# Editing a minibinder against a Lewinellaceae TrmB-domain protein

The target is a transcription regulator TrmB N-terminal domain-containing protein from Lewinellaceae, and the sequence used here may be one domain of it. Its site is a mostly helical surface, rich in aromatic and aliphatic side chains, with charged and polar groups among them.

Target sequence: MIKDIKNKVEEIGIFFEKTGLTPMEARVFALLLLADPPAMEFFAIQEFLDASKSTISNALKRLMNEGRVDYITKPGDRKRYFRVSSQKWLEQIQESFATITPFVSTMKKVLALREQTDSPEFNKDLRHIQDYFLYLEEELPRIQAKWNKRQQANS

Starting binder, 67 residues: SELEKEVIQNKKRFLDMLELFIVGVVLTYANTDDEKEFQKKYKELEKIAEGIHSFFDILLKIVYANQ

Predicted complex (target, then binder):
């Protein structure tokens, strides 16, 4: 079981490197996702990952600054128990969709650089992609509004 | 350039969303007996990650060609 967990932490950590975490951030985050109980004090994290105190501290600080990790304390115990911050995941997903406008704006600028090129099929493919995201930009606020009304009706 | 920074920032936003999807796959499958389904979903997300990197690399190449 411990060997299997170490292999999973490494595998999942490699994925988080692909999404932009540093190697140690990625492994700390992966460990905390797999933790049972789902909260670990600093020394347990350090011991599992076999890394220096400063390396673990820096990784946790960055993960907390980005909102991926928080901590709790227990009565009579002054240690911090670090955990994945899961309470805001739906909000984070919804906020990610609401940022479609910056992408659409950036795509317009990139496509303008292609206006004078003799690549009609490639440029058409890029415009088709932009048209799809323009459609999403128009529709996602409407979908979000319907979701909000649905939540109010069910409360 | 400013446009280069915009492209990089948009890439980060897409990768942040993908991170939330892999979190969901891990929480659903990683601590179960369904290792084949975990690997299937994990591989699907890897292909999406490769697609995001490839697409935004194309956008960056377009920007660089016009600097």
């Amino acid at each position: 079981m411990i060997k299997d967990i170490k292999n999973k932490v490494e595998e999942i950590g490699i994925f988080f490197e692909k999404t932009g975490l540093t190697p140690m951030e990625a492994r700390v985050f992966a460990l905390l996702l797999l933790a049972d109980p789902p909260a670990m004090e600093f020394f347990a994290i350090q011991e599992f990952l076999d890394a220096s105190k400063s390396t673990i501290s820096n990784a946790l600080k960055r993960l907390m600054n980005e909102g991926r990790v928080d901590y709790i304390t227990k009565p009579g115990d002054r240690k911090r128990y670090f955990r994945v911050s899961s309470q805001k995941w739906l909000e984070q997903i919804q906020e990610s969709f609401a940022t479609i406008t910056p992408f659409v704006s950036t795509m317009k600028k990139v496509l303008a650089l292609r206006e004078q090129t003799d690549s009609p099929e490639f440029n058409k493919d890029l415009r088709h992609i932009q048209d799809y995201f323009l459609y999403l930009e128009e529709e996602l606020p409407r979908i979000q509004a319907k979701w909000n009304k649905r939540q109010q009706a069910n409360s | 350039s400013e446009l280069e920074k915009e492209v990089i920032q948009n890439k980060k936003r897409f990768l942040d969303m993908l991170e939330l999807f892999i979190v969901g796959v891990v929480l659903t499958y990683a601590n179960t007996d369904d290792e084949k389904e975990f690997q299937k979903k994990y591989k699907e997300l890897e292909k999406i990650a490769e697609g995001i990197h490839s697409f935004f690399d194309i956008l960056l190449k377009i920007v660089y060609a016009n600097q």

The binder meets the site with two helices. Nothing here is measured at the bench: the structures are computed, and each effect is judged from the predicted interface. Every round edits the incumbent, the best binder so far, and is compared with it.

## Round 1: D33->G

If D33->G is engineered into this binder, the target is predicted to find it a tighter partner. Position 33 lies in the loop between the binder's helices, and neither aspartate nor glycine holds a steady contact with the target. The new contacts appear nearby: binder Y29 settles against target I2 and K8, and binder A30 against target L34. Glycine allows backbone angles that other residues resist, so it may let the end of helix 1 seat more closely. The edit is carried forward.

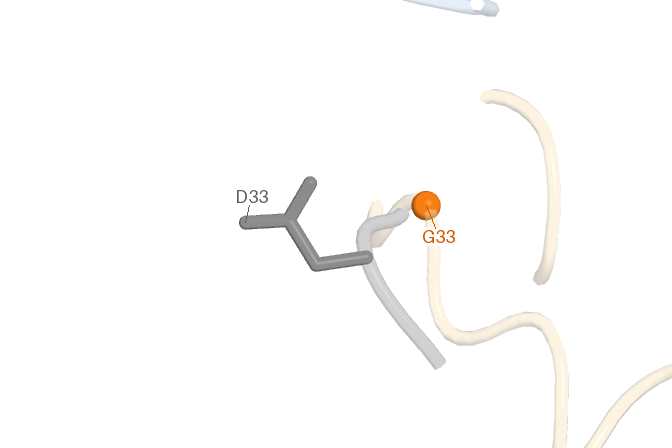
D33->G, with the old binder laid onto the new pose, the old side chain gray and the new residue orange; target residues, blue in close-ups, are too distant to be drawn. In every panel, a dashed line is a polar contact in that particular model; the text follows the consensus of the predictions, so the two can differ.

## Round 2: Y29->Q

Carrying Y29->Q, the binder is expected to bind about as well as the incumbent. The tyrosine, late in helix 1, rests against target I2, K8 and L34, whereas glutamine only grazes K8. Binder A30 also loses target L34, and binder F38 loses target I12. The contacts do not explain why these losses carry no clear cost, and the result cautions against crediting round 1 to the tyrosine's packing alone. Y29 stays.

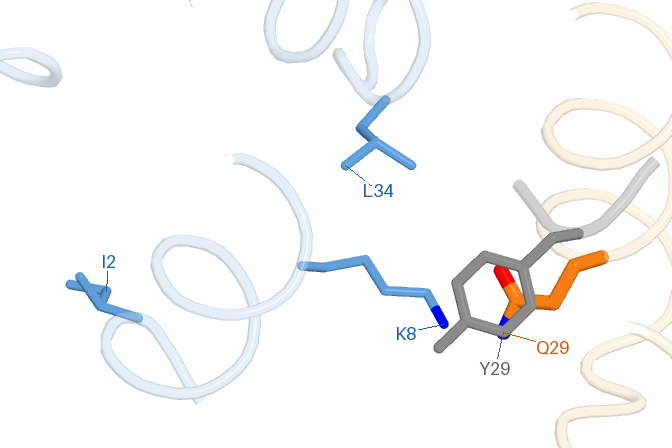
Y29->Q beside target I2, K8 and L34.

## Round 3: L18->D

The edit is L18->D. Predicted outcome: loss of affinity. In the incumbent, this helix 1 leucine lies against target T19; aspartate gives that up and only brushes target F15. Binder M17 also parts from target S96. New contacts from binder L3 to target L113 and binder E6 to target T106, plus a salt bridge from binder D16 to target K88, do not compensate. A likely cause is the cost of stripping water from a carboxylate in a largely nonpolar spot, perhaps compounded by aspartate's poor fit to helices. L18 stays.

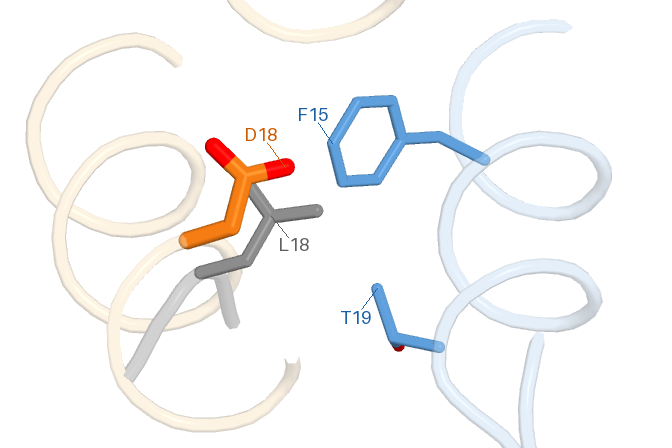
L18->D beside target F15 and T19.

## Round 4: L27->H

With L27->H built in, the target is predicted to find the binder an essentially unchanged partner. The helix 1 leucine touches target L33 and W89, while the more polar histidine keeps only a glancing contact with W89. Binder V23 also covers both target residues, which may soften the loss. The incumbent stands.

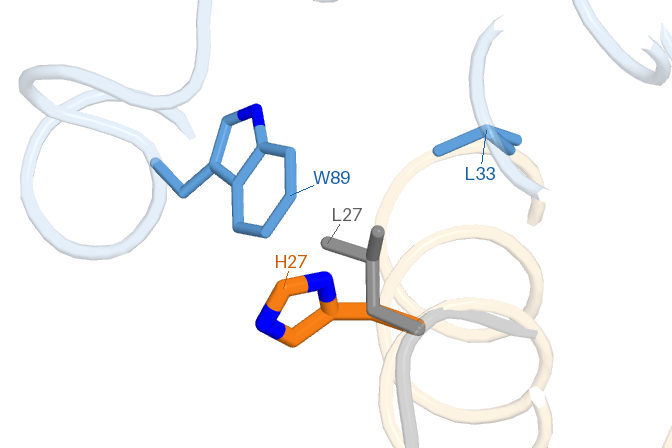
L27->H beside target L33 and W89.

## Round 5: R13->L

Carrying R13->L, the binder is modelled as about equal to the incumbent. Arginine reaches from helix 1 to target T99 and P102, but leucine reaches only T99. Elsewhere, binder L20 gains target W89, and target K88 forms a salt bridge with binder D16 while nearing the like charge of binder K12. These shifts may offset one another. The edit is dropped.

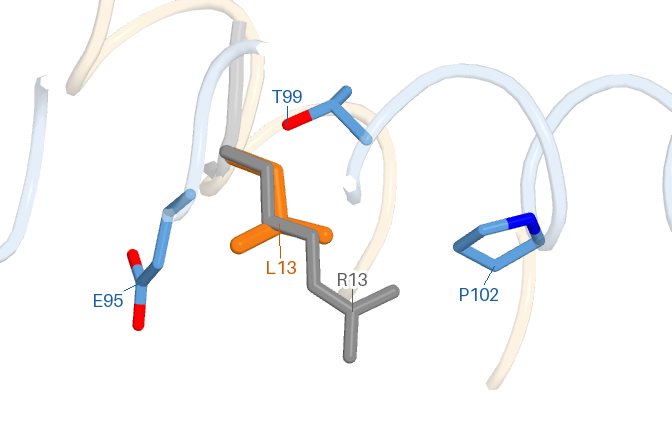
R13->L beside target E95, T99 and P102.

## Round 6: M17->I

For M17->I, the predicted outcome is no clear change in affinity. Methionine, midway along helix 1, sits against target S96. Isoleucine keeps that contact and adds target T99, but a little more hydrocarbon against a small polar residue plausibly offers little reward. M17 stays.

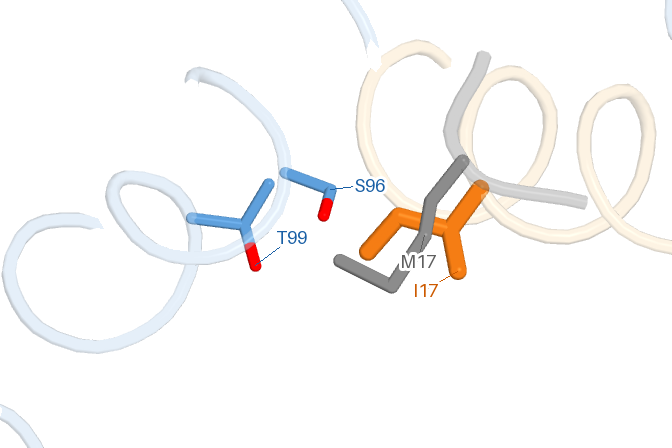
M17->I beside target S96 and T99.

## Round 7: R13->T

If R13->T is introduced, the target is expected to hold the binder about as tightly as before. Threonine retains target T99 and loses P102, and binder N10 loses its hydrogen bond to the backbone of target F103. Neither arginine's length nor its charge appears essential here. The incumbent is kept.

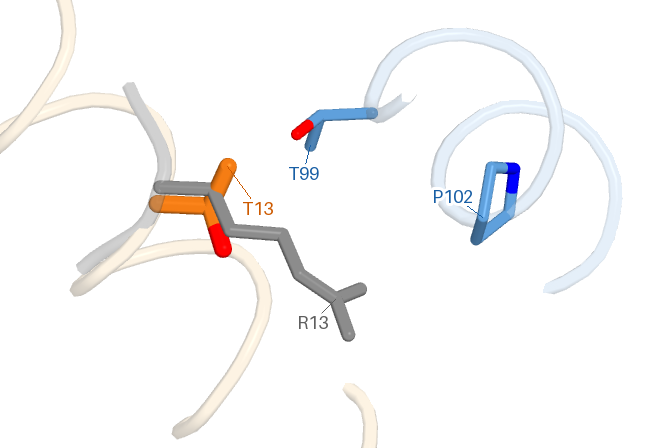
R13->T beside target T99 and P102.

## Round 8: R13->V

Bearing R13->V, the binder is predicted to be on a par with the incumbent. Valine likewise touches target T99 without reaching P102, and binder L20 picks up target W89. Arginine, leucine, threonine and valine all preserve the T99 contact, which may be all this position has to supply. R13 stays.

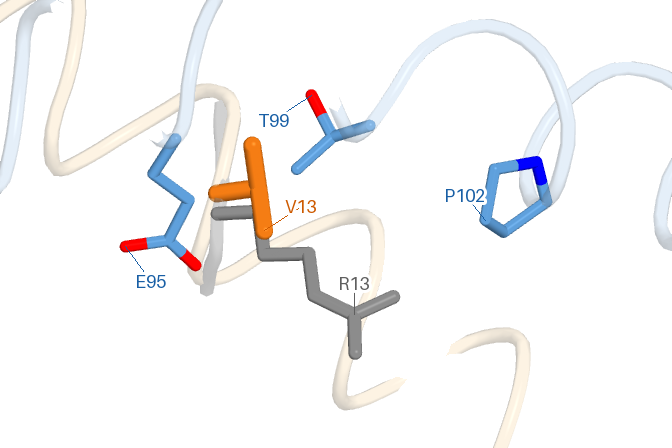
R13->V beside target E95, T99 and P102.

## Round 9: I22->F

The edit is I22->F. Predicted outcome: gain of affinity. The helix 1 isoleucine nestles against target F15 and F16, and phenylalanine keeps both while extending to target I12. The larger ring probably fills this hydrophobic patch more completely, and aromatic neighbours generally suit it. The edit is carried forward alongside D33->G.

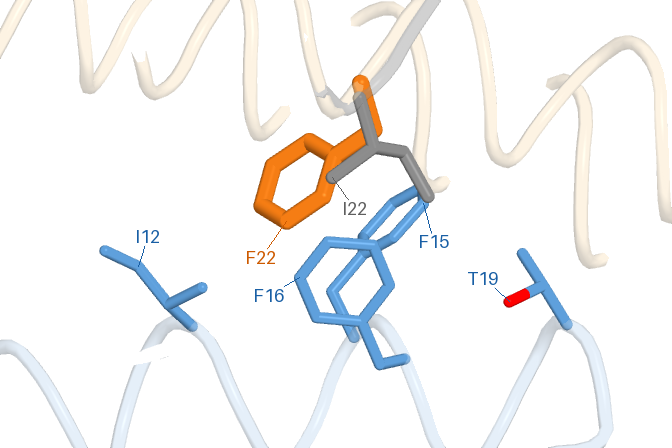
I22->F beside target I12, F15, F16 and T19.

## Round 10: E35->R

With E35->R engineered in, the target is predicted to find the binder neither tighter nor looser. On helix 2, glutamate forms a salt bridge with target K8 but sits near the like charge of target E11. Arginine pairs with E11 instead.

Binder A30 gains a backbone hydrogen bond to target K8, and binder E46 gains packing against target K18. Meanwhile, binder Y29 loses target I2 and K8, and binder F38 also loses K8. This looks like an even trade at a spot offering both charges. E35 stays.

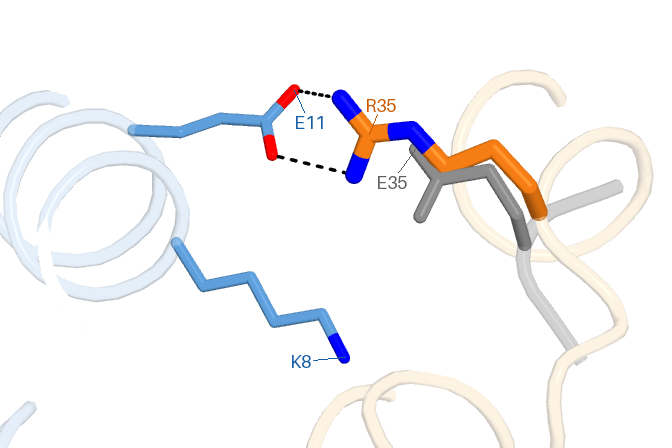
E35->R beside target K8 and E11.

## Round 11: Y29->E

Carrying Y29->E, the binder is expected to roughly match the incumbent. The tyrosine's contacts with target I2 and K8 shrink to a faint touch on K8, with no salt bridge despite the opposite charges. Binder F38 also loses target I12. As with glutamine, the ring seems dispensable, but removing it brings no advantage. The edit is set aside.

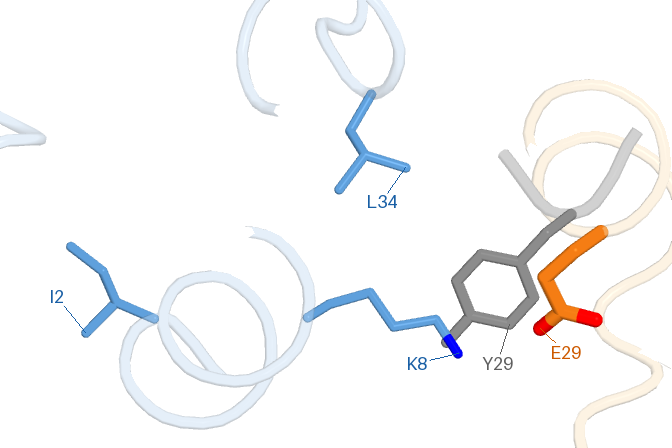
Y29->E beside target I2, K8 and L34.

## Round 12: N10->S

For N10->S, the computed outcome is about the same affinity. This helix 1 asparagine lies against target F103 and hydrogen-bonds to both the F103 backbone and target T106. The shorter serine hardly reaches F103. Those bonds may add little net benefit, since polar groups must give up water to form them. N10 stays.

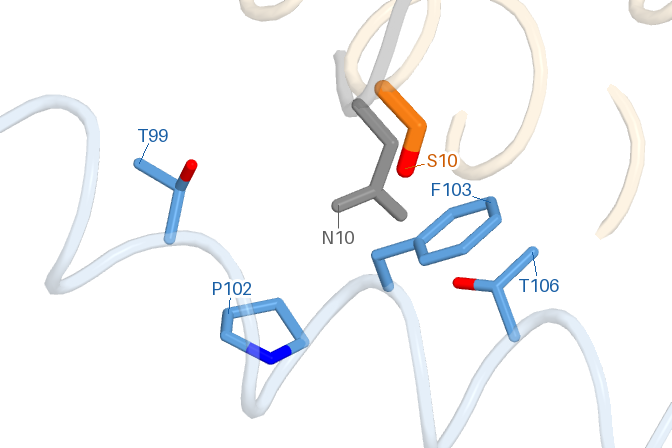
N10->S beside target T99, P102, F103 and T106.

## Round 13: L27->I

If L27->I is made, the target is predicted to find much the same partner. Isoleucine keeps leucine's contacts with target L33 and W89, although binder Y29 slips away from target I2. An isomer with similar bulk is a mild change at a position that also accepts histidine. The incumbent stands.

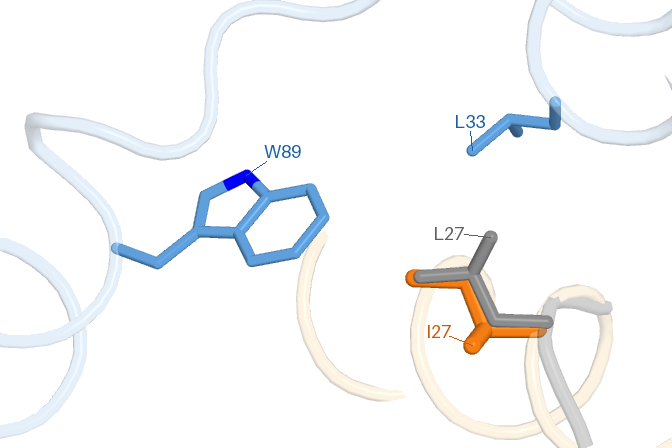
L27->I beside target L33 and W89.

## Round 14: Y42->K

With Y42->K, the binder is modelled as no stronger or weaker than the incumbent. The helix 2 tyrosine leans on target E11 and F15 and hydrogen-bonds to the E11 backbone. Lysine loses that bond and the F15 contact, but stays against E11 and forms a salt bridge with it. The charge pair may make up for the missing ring. Y42 stays.

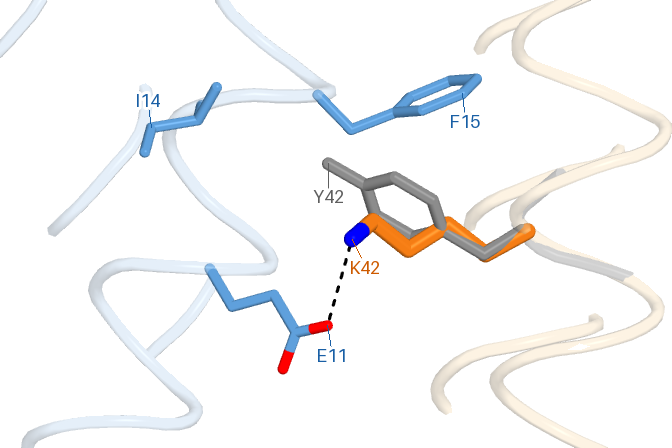
Y42->K beside target E11, I14 and F15.

## Round 15: N10->V

The edit is N10->V. Predicted outcome: no appreciable change in affinity. Valine cannot make asparagine's hydrogen bonds to target F103 and T106, but it rests against target P102 and F103, while binder V7 gains T106. Packing could be replacing polar contacts, though the serine result suggests that the position is simply tolerant. The edit is dropped.

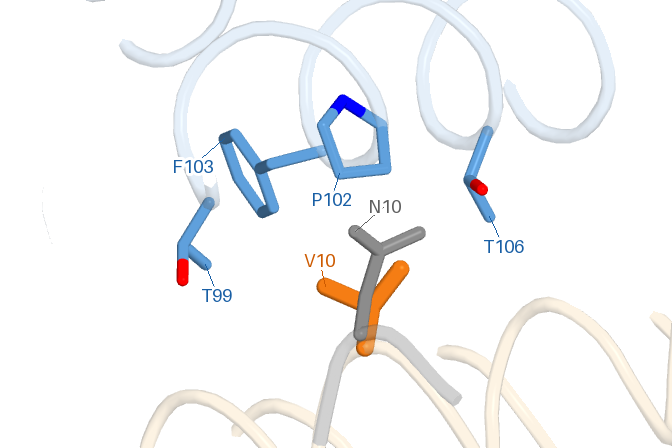
N10->V beside target T99, P102, F103 and T106.

## Round 16: M17->I

If M17->I is added to the incumbent that now carries F22, the target is expected to find it an essentially unchanged partner. Both methionine and isoleucine touch only target S96, and the T99 contact from round 6 is absent. The matching outcomes suggest that this extra contact matters little. M17 stays.

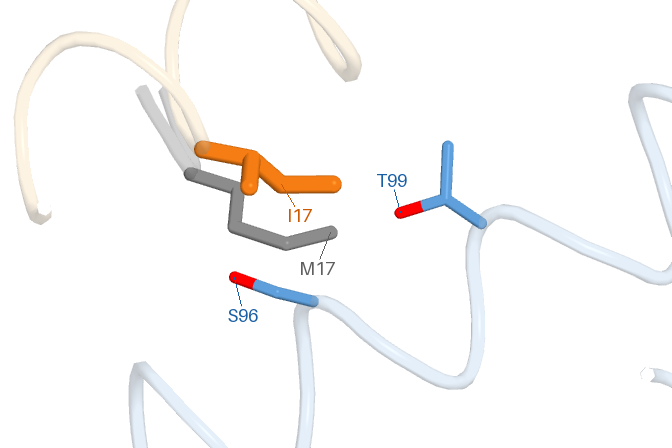
M17->I beside target S96 and T99.

## The resulting design and what the target wants

The best design overall carries D33->G and I22->F. It ranks far above the start in the predictions, and its interface is modelled with confidence.

Final binder: SELEKEVIQNKKRFLDMLELFFVGVVLTYANTGDEKEFQKKYKELEKIAEGIHSFFDILLKIVYANQ

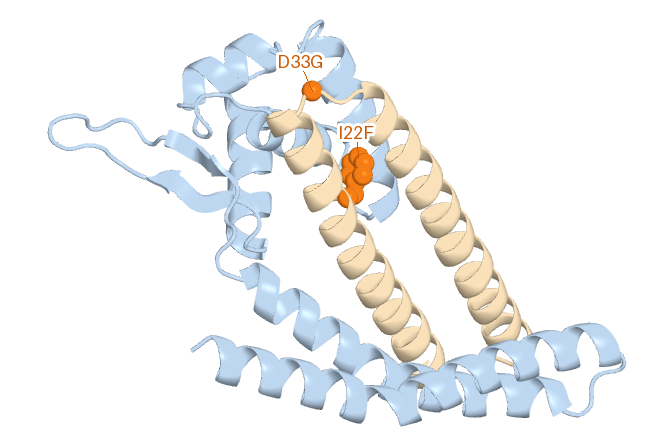
The whole final complex, with the target pale blue, the binder pale orange, and the edits D33->G and I22->F as orange spheres.

The predictions favor a hydrophobic face on binder helix 1. They prefer aromatic F22 to isoleucine against target I12, F15 and F16, and nonpolar L18 to aspartate beside target F15 and T19. They also favor glycine at binder loop position 33, probably for its backbone freedom.

Other parts of the modelled interface go untested by edits. Binder V23 and V26 extend the nonpolar face toward target L33, and binder F14, F55, F56, L59 and I62 cover the patch around target F103, M107 and V110. Binder E6, E19 and E46 pair with target K109, R68 and K18, respectively.

Binder positions 10, 13, 17, 27, 29, 35 and 42 accept the single substitutions tried with little change in predicted affinity, so an added contact or salt bridge is not enough reason to keep an edit. The predictions favor filling the hydrophobic patch at binder position 22, keeping the loop glycine, and avoiding a short, acidic side chain at binder position 18.